# Tuning a minibinder against a polyketide cyclase family protein

The target is a protein of the polyketide cyclase / dehydrase and lipid transport family, possibly a single domain of it. Its binding site combines a hydrophobic patch, formed by a helix and neighboring loops, with an arginine-rich surface beside a strand.

Target sequence: MRRTVRAVGGASVERAWQRYVRTSAWPTWAPQIRAVEAEAELRAGMRGRVVPVVGPGVGFVVEAVDHEARTWCWRVRVGPVRMRLWHAVRVLTPSGTETELRIEGPAAVVVVYAPLARRALRRLVSP

Starting 77-residue minibinder: QISLRALLIIFAEYLKVKKANGGKFDDEDKELAYRKARERDPSITEEQFRSVANFYRRIVEDDDAARAADDASDDDD

Computed backbone of the complex, before any changes:
């Protein structure tokens, strides 16, 4: 299943982008994340582990980071479940920021994850 | 320590019952969702269900409130 989630908010595009880039910041905007065990900054090829608030740890590999386009993508795995996620942040005219998440994975997982992701994205773009 | 399978079942049954009840989730709905979750995975305890469902409900309700606020502010210009 593929699903797109969007949010808009008053944070600057650079603030929203840094919230993605700094892995230690993820728990400050993603309510489903307790901690991240990874390098401090996103890098193509980096591996890590998300410690969620509930449920088992999630292993991940970052596939690409484009600081100029402000896009990145990664693959996540927990047991037999694998997902691919693609992220972007964009300037909104006259003000504000849009973030976009494209989720690809098993339908049963995507359906229940999308509400968690949307709440997180709203916080990502909040001032 | 809840398994991924049990976690996904709890989330799914919460969403199904909430959707079937017009977006509401009262104590009767909670009991129904718990019973349905146990039918799929009998290892789910009431404590696990309560903890996981309350976590998920809190986030979903926060998102619903934020969406309603955005809709109210989007009627300008």
């Amino acid at each position: 299943m593929r699903r797109t989630v969007r949010a808009v908010g008053g944070a600057s595009v650079e603030r929203a982008w840094q919230r993605y880039v700094r892995t230690s910041a993820w728990p400050t905007w993603a309510p489903q994340i307790r901690a991240v065990e990874a390098e401090a900054e996103l890098r193509a090829g980096m591996r890590g582990r998300v410690v969620p608030v509930v449920g088992p740890g999630v292993g991940f590999v970052v596939e690409a980071v484009d600081h100029e386009a402000r896009t990145w993508c990664w693959r996540v795995r927990v047991g037999p479940v694998r997902m691919r996620l693609w992220h972007a942040v964009r300037v909104l005219t006259p003000s504000g920021t849009e973030t976009e998440l494209r989720i690809e994975g098993p339908a049963a997982v995507v359906v229940v994850y999308a509400p968690l992701a949307r709440r997180a994205l709203r916080r990502l773009v909040s001032p | 320590q809840i398994s991924l399978r049990a976690l996904l079942i709890i989330f799914a049954e919460y969403l199904k019952v909430k959707k079937a009840n017009g977006g509401k989730f009262d104590d009767e709905d909670k009991e129904l969702a718990y019973r349905k979750a146990r039918e799929r995975d009998p290892s789910i305890t009431e404590e696990q269900f309560r903890s996981v469902a309350n976590f998920y409900r809190r986030i979903v309700e926060d998102d619903d409130a934020a969406r309603a606020a955005d809709d109210a502010s989007d009627d300008d210009d």

All structures and binding changes described here are computational predictions, not experimental observations. Each design makes replacements in the template, meaning the best binder so far.

## 1. L7V/Y56G

What happens when L7 in binder helix 1 and Y56 in helix 3 both shrink?

Result: The predicted effect is strongly negative. In the template, L7 touches target V54, while Y56 lies against target V112 and L116 and hydrogen-bonds to the V112 backbone. The variant cannot be placed reliably on the target. Lost hydrophobic contact is a likely cause, and glycine may also weaken the helix.

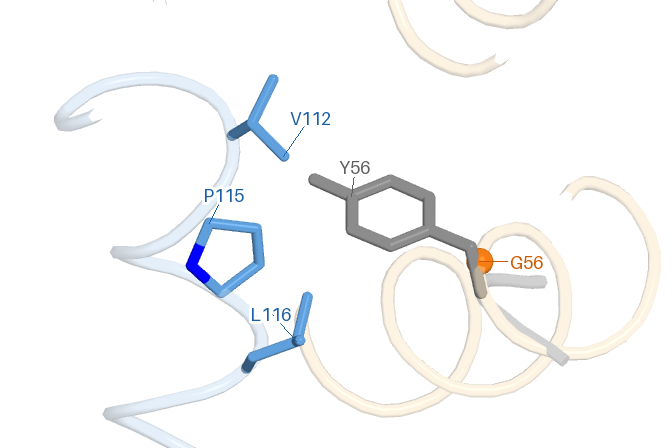
Y56G near target V112, P115 and L116, with the old side chain gray, the new residue orange and the target's residues blue. Here and below, any dashes link polar atoms that lie close in one sampled model; the text goes by what most predictions agree on, which may be fewer bonds.

## 2. D62E/D70G

What if the acid at position 62 of helix 3 lengthens and loop residue D70 becomes glycine?

Result: The pair is predicted to be beneficial and becomes the template. Binder E62 keeps its contact with target R119 and adds a salt bridge, plausibly through its longer reach. G70 gives up a salt bridge to target R122, which binder A66 now touches. Neither replacement can be credited alone.

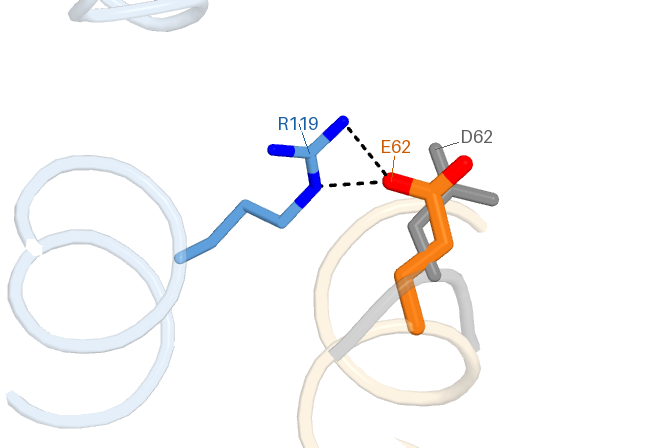
D62E beside target R119.

## 3. L7E

How does glutamate fare in place of L7 in helix 1?

Result: It is strongly disfavored by the calculation. Leucine rests against target V54, whereas the variant has no dependable bound arrangement. A charge is probably costly against this nonpolar surface.

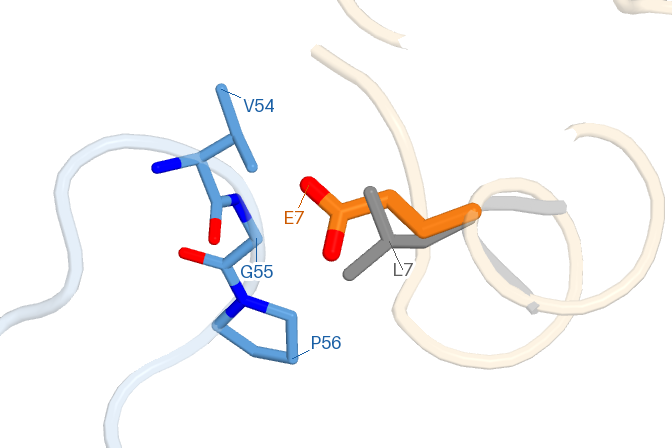
L7E, superimposed on the template's pose, near target V54, G55 and P56.

## 4. D71W

What does tryptophan do at binder loop position 71?

Result: The replacement is predicted to be neutral and is not kept. D71 only grazes the target, while W71 contacts target V8 and R122 and forms a backbone hydrogen bond with V8. Binder A66 loses its contact with R122, which may offset these additions.

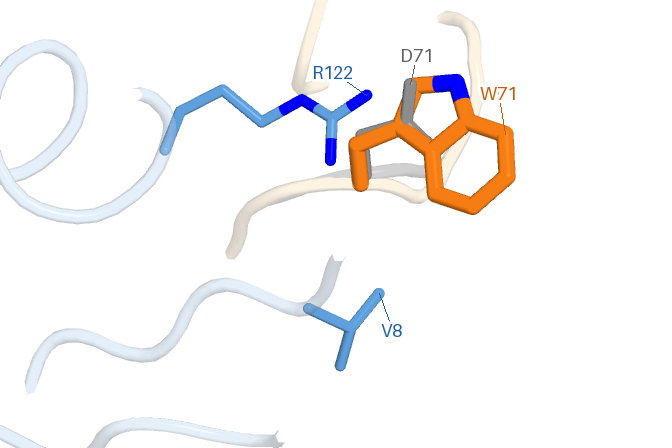
D71W with target V8 and R122.

## 5. A12N/Y56I

What follows from asparagine at position 12 of helix 1 and isoleucine at position 56 of helix 3?

Result: There is a large predicted loss. Neither new residue holds a steady contact with the target. A12 only brushes target V112 in the template, so losing Y56's hydrogen bond to that residue's backbone and its contact with target L116 seems the likelier cause, though the effects are not separated.

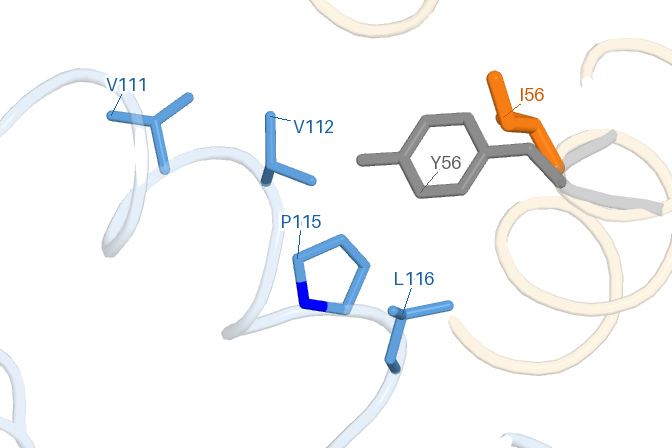
Y56I near target V111, V112, P115 and L116.

## 6. L15V/R67H

What if L15 in helix 1 shortens and R67 in helix 3 becomes histidine?

Result: The pair is predicted to be deleterious. Binder H67 trades arginine's like-charge approach to target R118 for a hydrogen bond with target R122. However, V15 loses leucine's contact with target V112, and binder E62 fits less closely against target R119. These losses may outweigh the relief of repulsion.

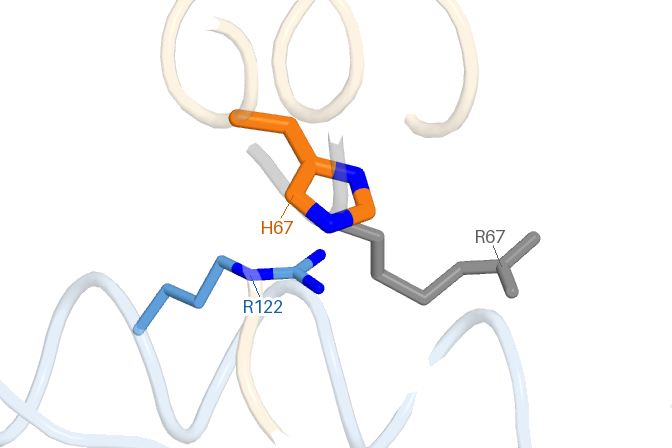
R67H beside target R122, with the old binder superimposed on the new pose.

## 7. S73Q/D74W

How does the binder's short strand respond to glutamine and tryptophan?

Result: The predicted effect is negative. Q73 loses serine's backbone hydrogen bond to target R6. W74 touches target V5, A114 and R118 but cannot keep aspartate's salt bridge to R118. The added nonpolar contact apparently does not repay the lost polar pairing.

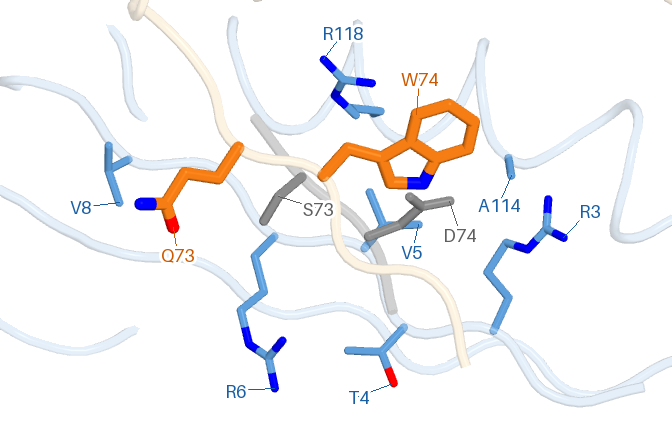
S73Q/D74W among target residues including V5, R6, A114 and R118.

## 8. L8H

What does histidine do in place of L8 in helix 1?

Result: It is favored by the calculation and joins the template. Leucine contacts target V109, whereas histidine sits against target A108 and V112 and hydrogen-bonds to the A108 backbone. Its ring probably suits this spot by offering both a flat contact surface and a hydrogen-bond donor.

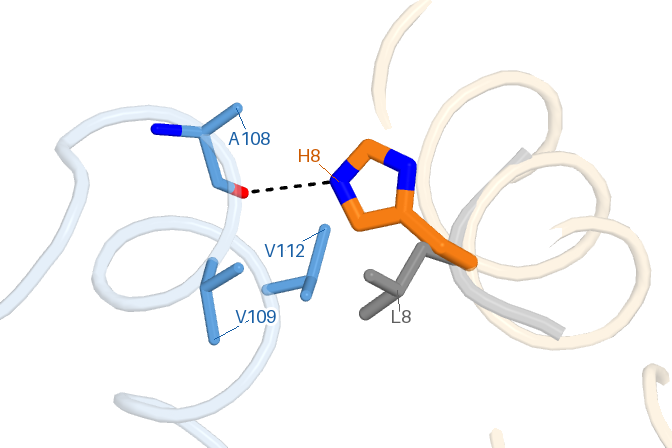
L8H with target A108, V109 and V112.

## 9. S3M/R67W

What happens with methionine at binder loop position 3 and tryptophan at position 67 of helix 3?

Result: The pair is predicted to be strongly deleterious. In the template, S3 skims target P56 and R67 lies along target R118. The variant has no trustworthy placement, so its contacts cannot explain the loss.

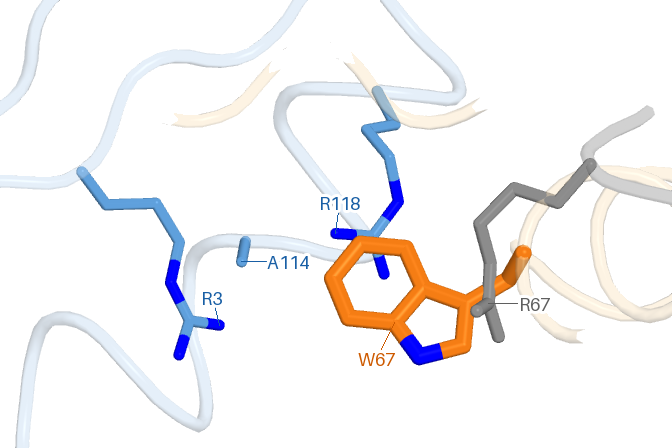
R67W, superimposed on the template's pose, near target R3, A114 and R118.

## 10. L4F/F55K

What if helix 1 takes phenylalanine at position 4 while F55 in helix 3 becomes lysine?

Result: A large predicted loss follows. Binder F4 keeps leucine's contacts with target P56 and V78 and adds V81 and Y113. K55, however, loses phenylalanine's hold on target P31, Q32, V53 and V54. Uncovering this largely nonpolar patch is a plausible cause, although F4 may contribute.

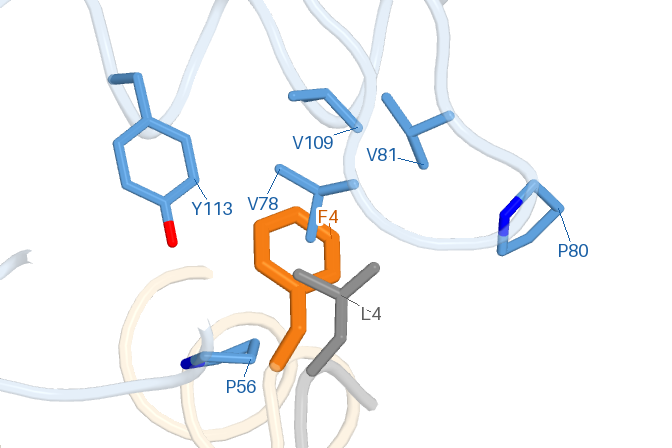
L4F among target residues including P56, V78, V81 and Y113.

## 11. R67F/D76N

What comes of removing charges at position 67 of helix 3 and position 76 in the binder's tail?

Result: The calculation strongly disfavors the pair. F67 still touches target R118, now without like-charge repulsion, but N76 loses aspartate's salt bridge to target R3. Binder D74 also loses packing against R3, suggesting a less securely held tail.

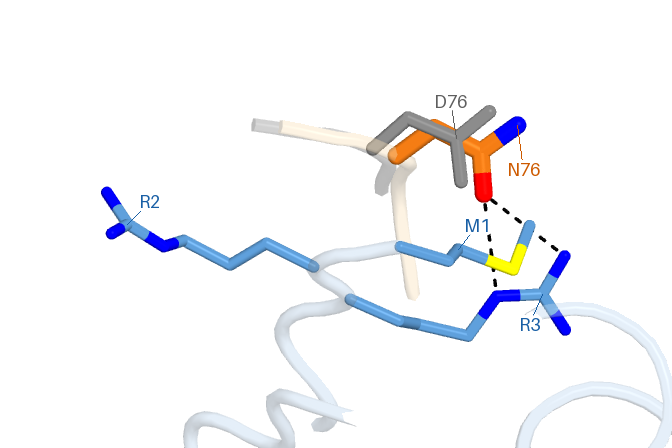
D76N near target M1, R2 and R3.

## 12. F55Y/D75E

How do tyrosine at position 55 of helix 3 and glutamate at tail position 75 compare with the template?

Result: They bring a predicted loss. E75 preserves the backbone hydrogen bond to target T4 and the salt bridge to target R6. Y55 retains target V54 but loses P31, Q32 and V53, hinting that its hydroxyl fits poorly here.

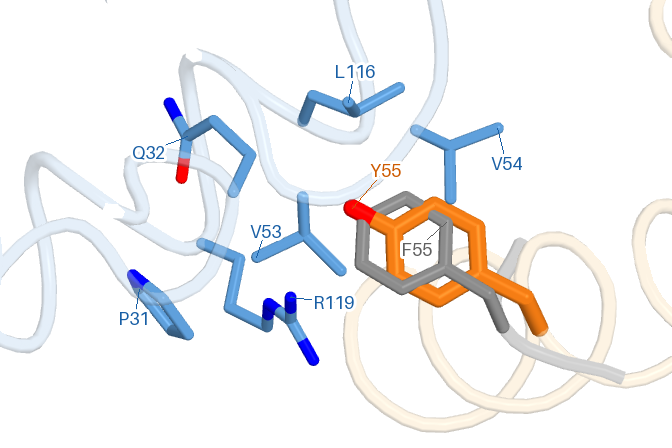
F55Y near target residues including P31, Q32, V53 and V54.

## 13. F55W/D71L

What about tryptophan at position 55 of helix 3 with leucine at loop position 71?

Result: The predicted effect is positive, and both enter the template. W55 keeps target Q32, V53 and V54 and exchanges P31 for L116, so its larger ring may bridge the target's loops and helix. L71 loses a salt bridge to target R122 but still touches it and keeps the backbone hydrogen bond to target V8. Their separate contributions are unknown.

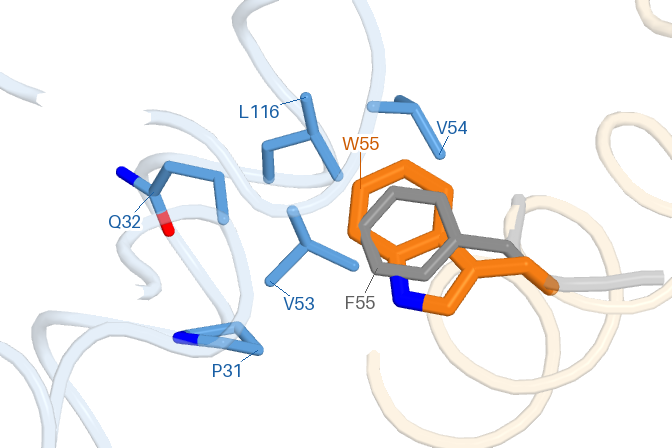
F55W with target P31, Q32, V53, V54 and L116.

## 14. L4F/D74W

What do aromatic residues do at position 4 of helix 1 and position 74 of the binder's strand?

Result: The predicted effect is strongly negative. F4 adds contacts with target V81 and V109, and W74 with target A114, but D74's salt bridges to target R3 and R118 disappear. Binder H8 also loses its hydrogen bond. Bulk appears to be a poor substitute for these polar interactions.

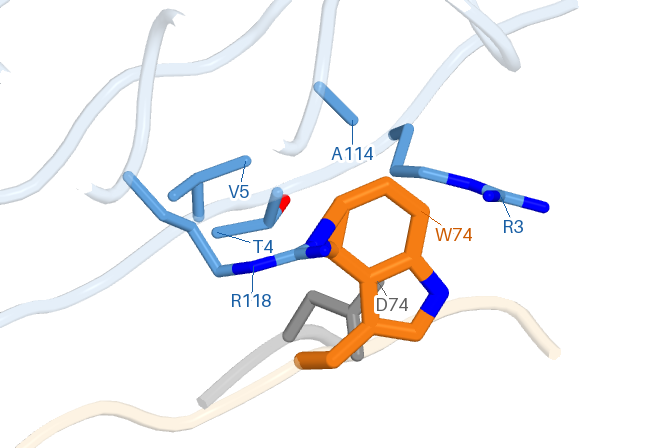
D74W near target R3, T4, V5, A114 and R118.

## 15. A66D/G70M

What if A66 in helix 3 becomes aspartate and loop residue G70 becomes methionine?

Result: The pair is strongly disfavored by the calculation. D66 gains a salt bridge to target R119, while M70, like glycine, hardly meets the target. Binder L71 loses its backbone hydrogen bond to target V8 and its contact with target R122, perhaps because the loop needs glycine's flexibility.

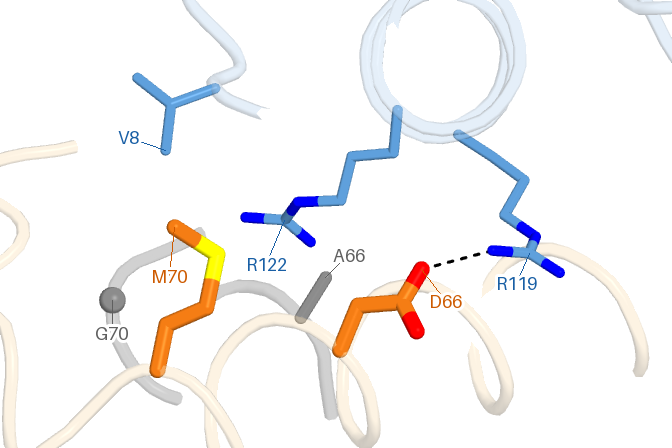
A66D/G70M with target V8, R119 and R122.

## 16. H8E/L15F

How does helix 1 fare with glutamate at position 8 and phenylalanine at position 15?

Result: The predicted loss is large. F15 keeps target V112 and adds V111, but E8 loses histidine's contacts with target A108 and V112, including the hydrogen bond. Charged glutamate cannot donate to a backbone carbonyl, which may explain part of the loss.

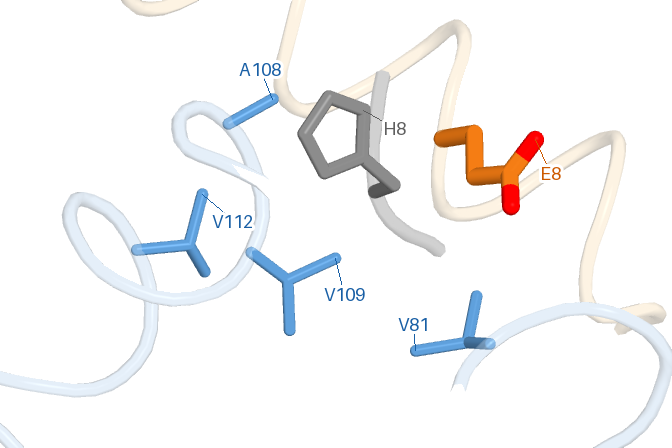
H8E near target V81, A108, V109 and V112.

## What does this target want from a binder?

The best binder overall is design 13, which carries L8H/F55W/D62E/D70G/D71L. It shows a large predicted gain over the start, and its interface is modelled with confidence.

Final sequence: QISLRALHIIFAEYLKVKKANGGKFDDEDKELAYRKARERDPSITEEQFRSVANWYRRIVEEDDAARAAGLASDDDD

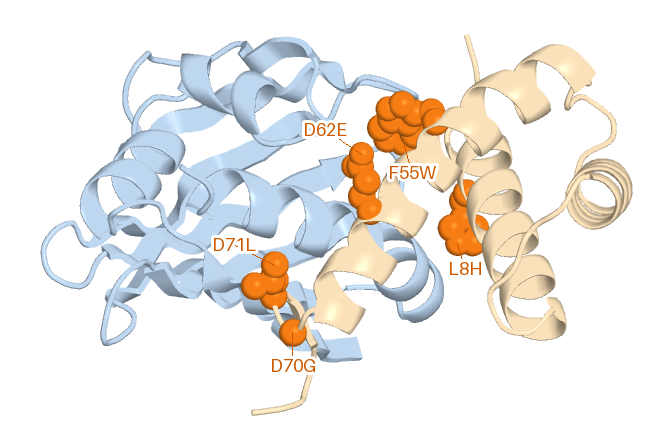
The final complex, with the target pale blue, the binder pale orange and side chains that differ from the start as orange spheres.

The predictions favor a hydrophobic center, with binder L4 and L7 against target P56, V78 and V54, binder F11 and L15 against target V112, and binder W55 and I59 between the target's loops and L116. Rings that can donate hydrogen bonds suit binder positions 8 and 56, where histidine and tyrosine reach the backbone of target A108 and V112.

Along the arginine-rich surface, the predictions favor well-placed acids: binder E62 for target R119, D63 for target R118, and D74 for target R3 and R118. Binder residues 71, 73 and 75 pair through their backbones with the target's strand.

Designs that put charge at binder positions 7, 8 or 55, remove Y56, or trade D74 for tryptophan are disfavored, although most of this evidence comes from paired replacements. Extra bulk or a new salt bridge brings no predicted gain in designs that also lose the existing backbone hydrogen bonds.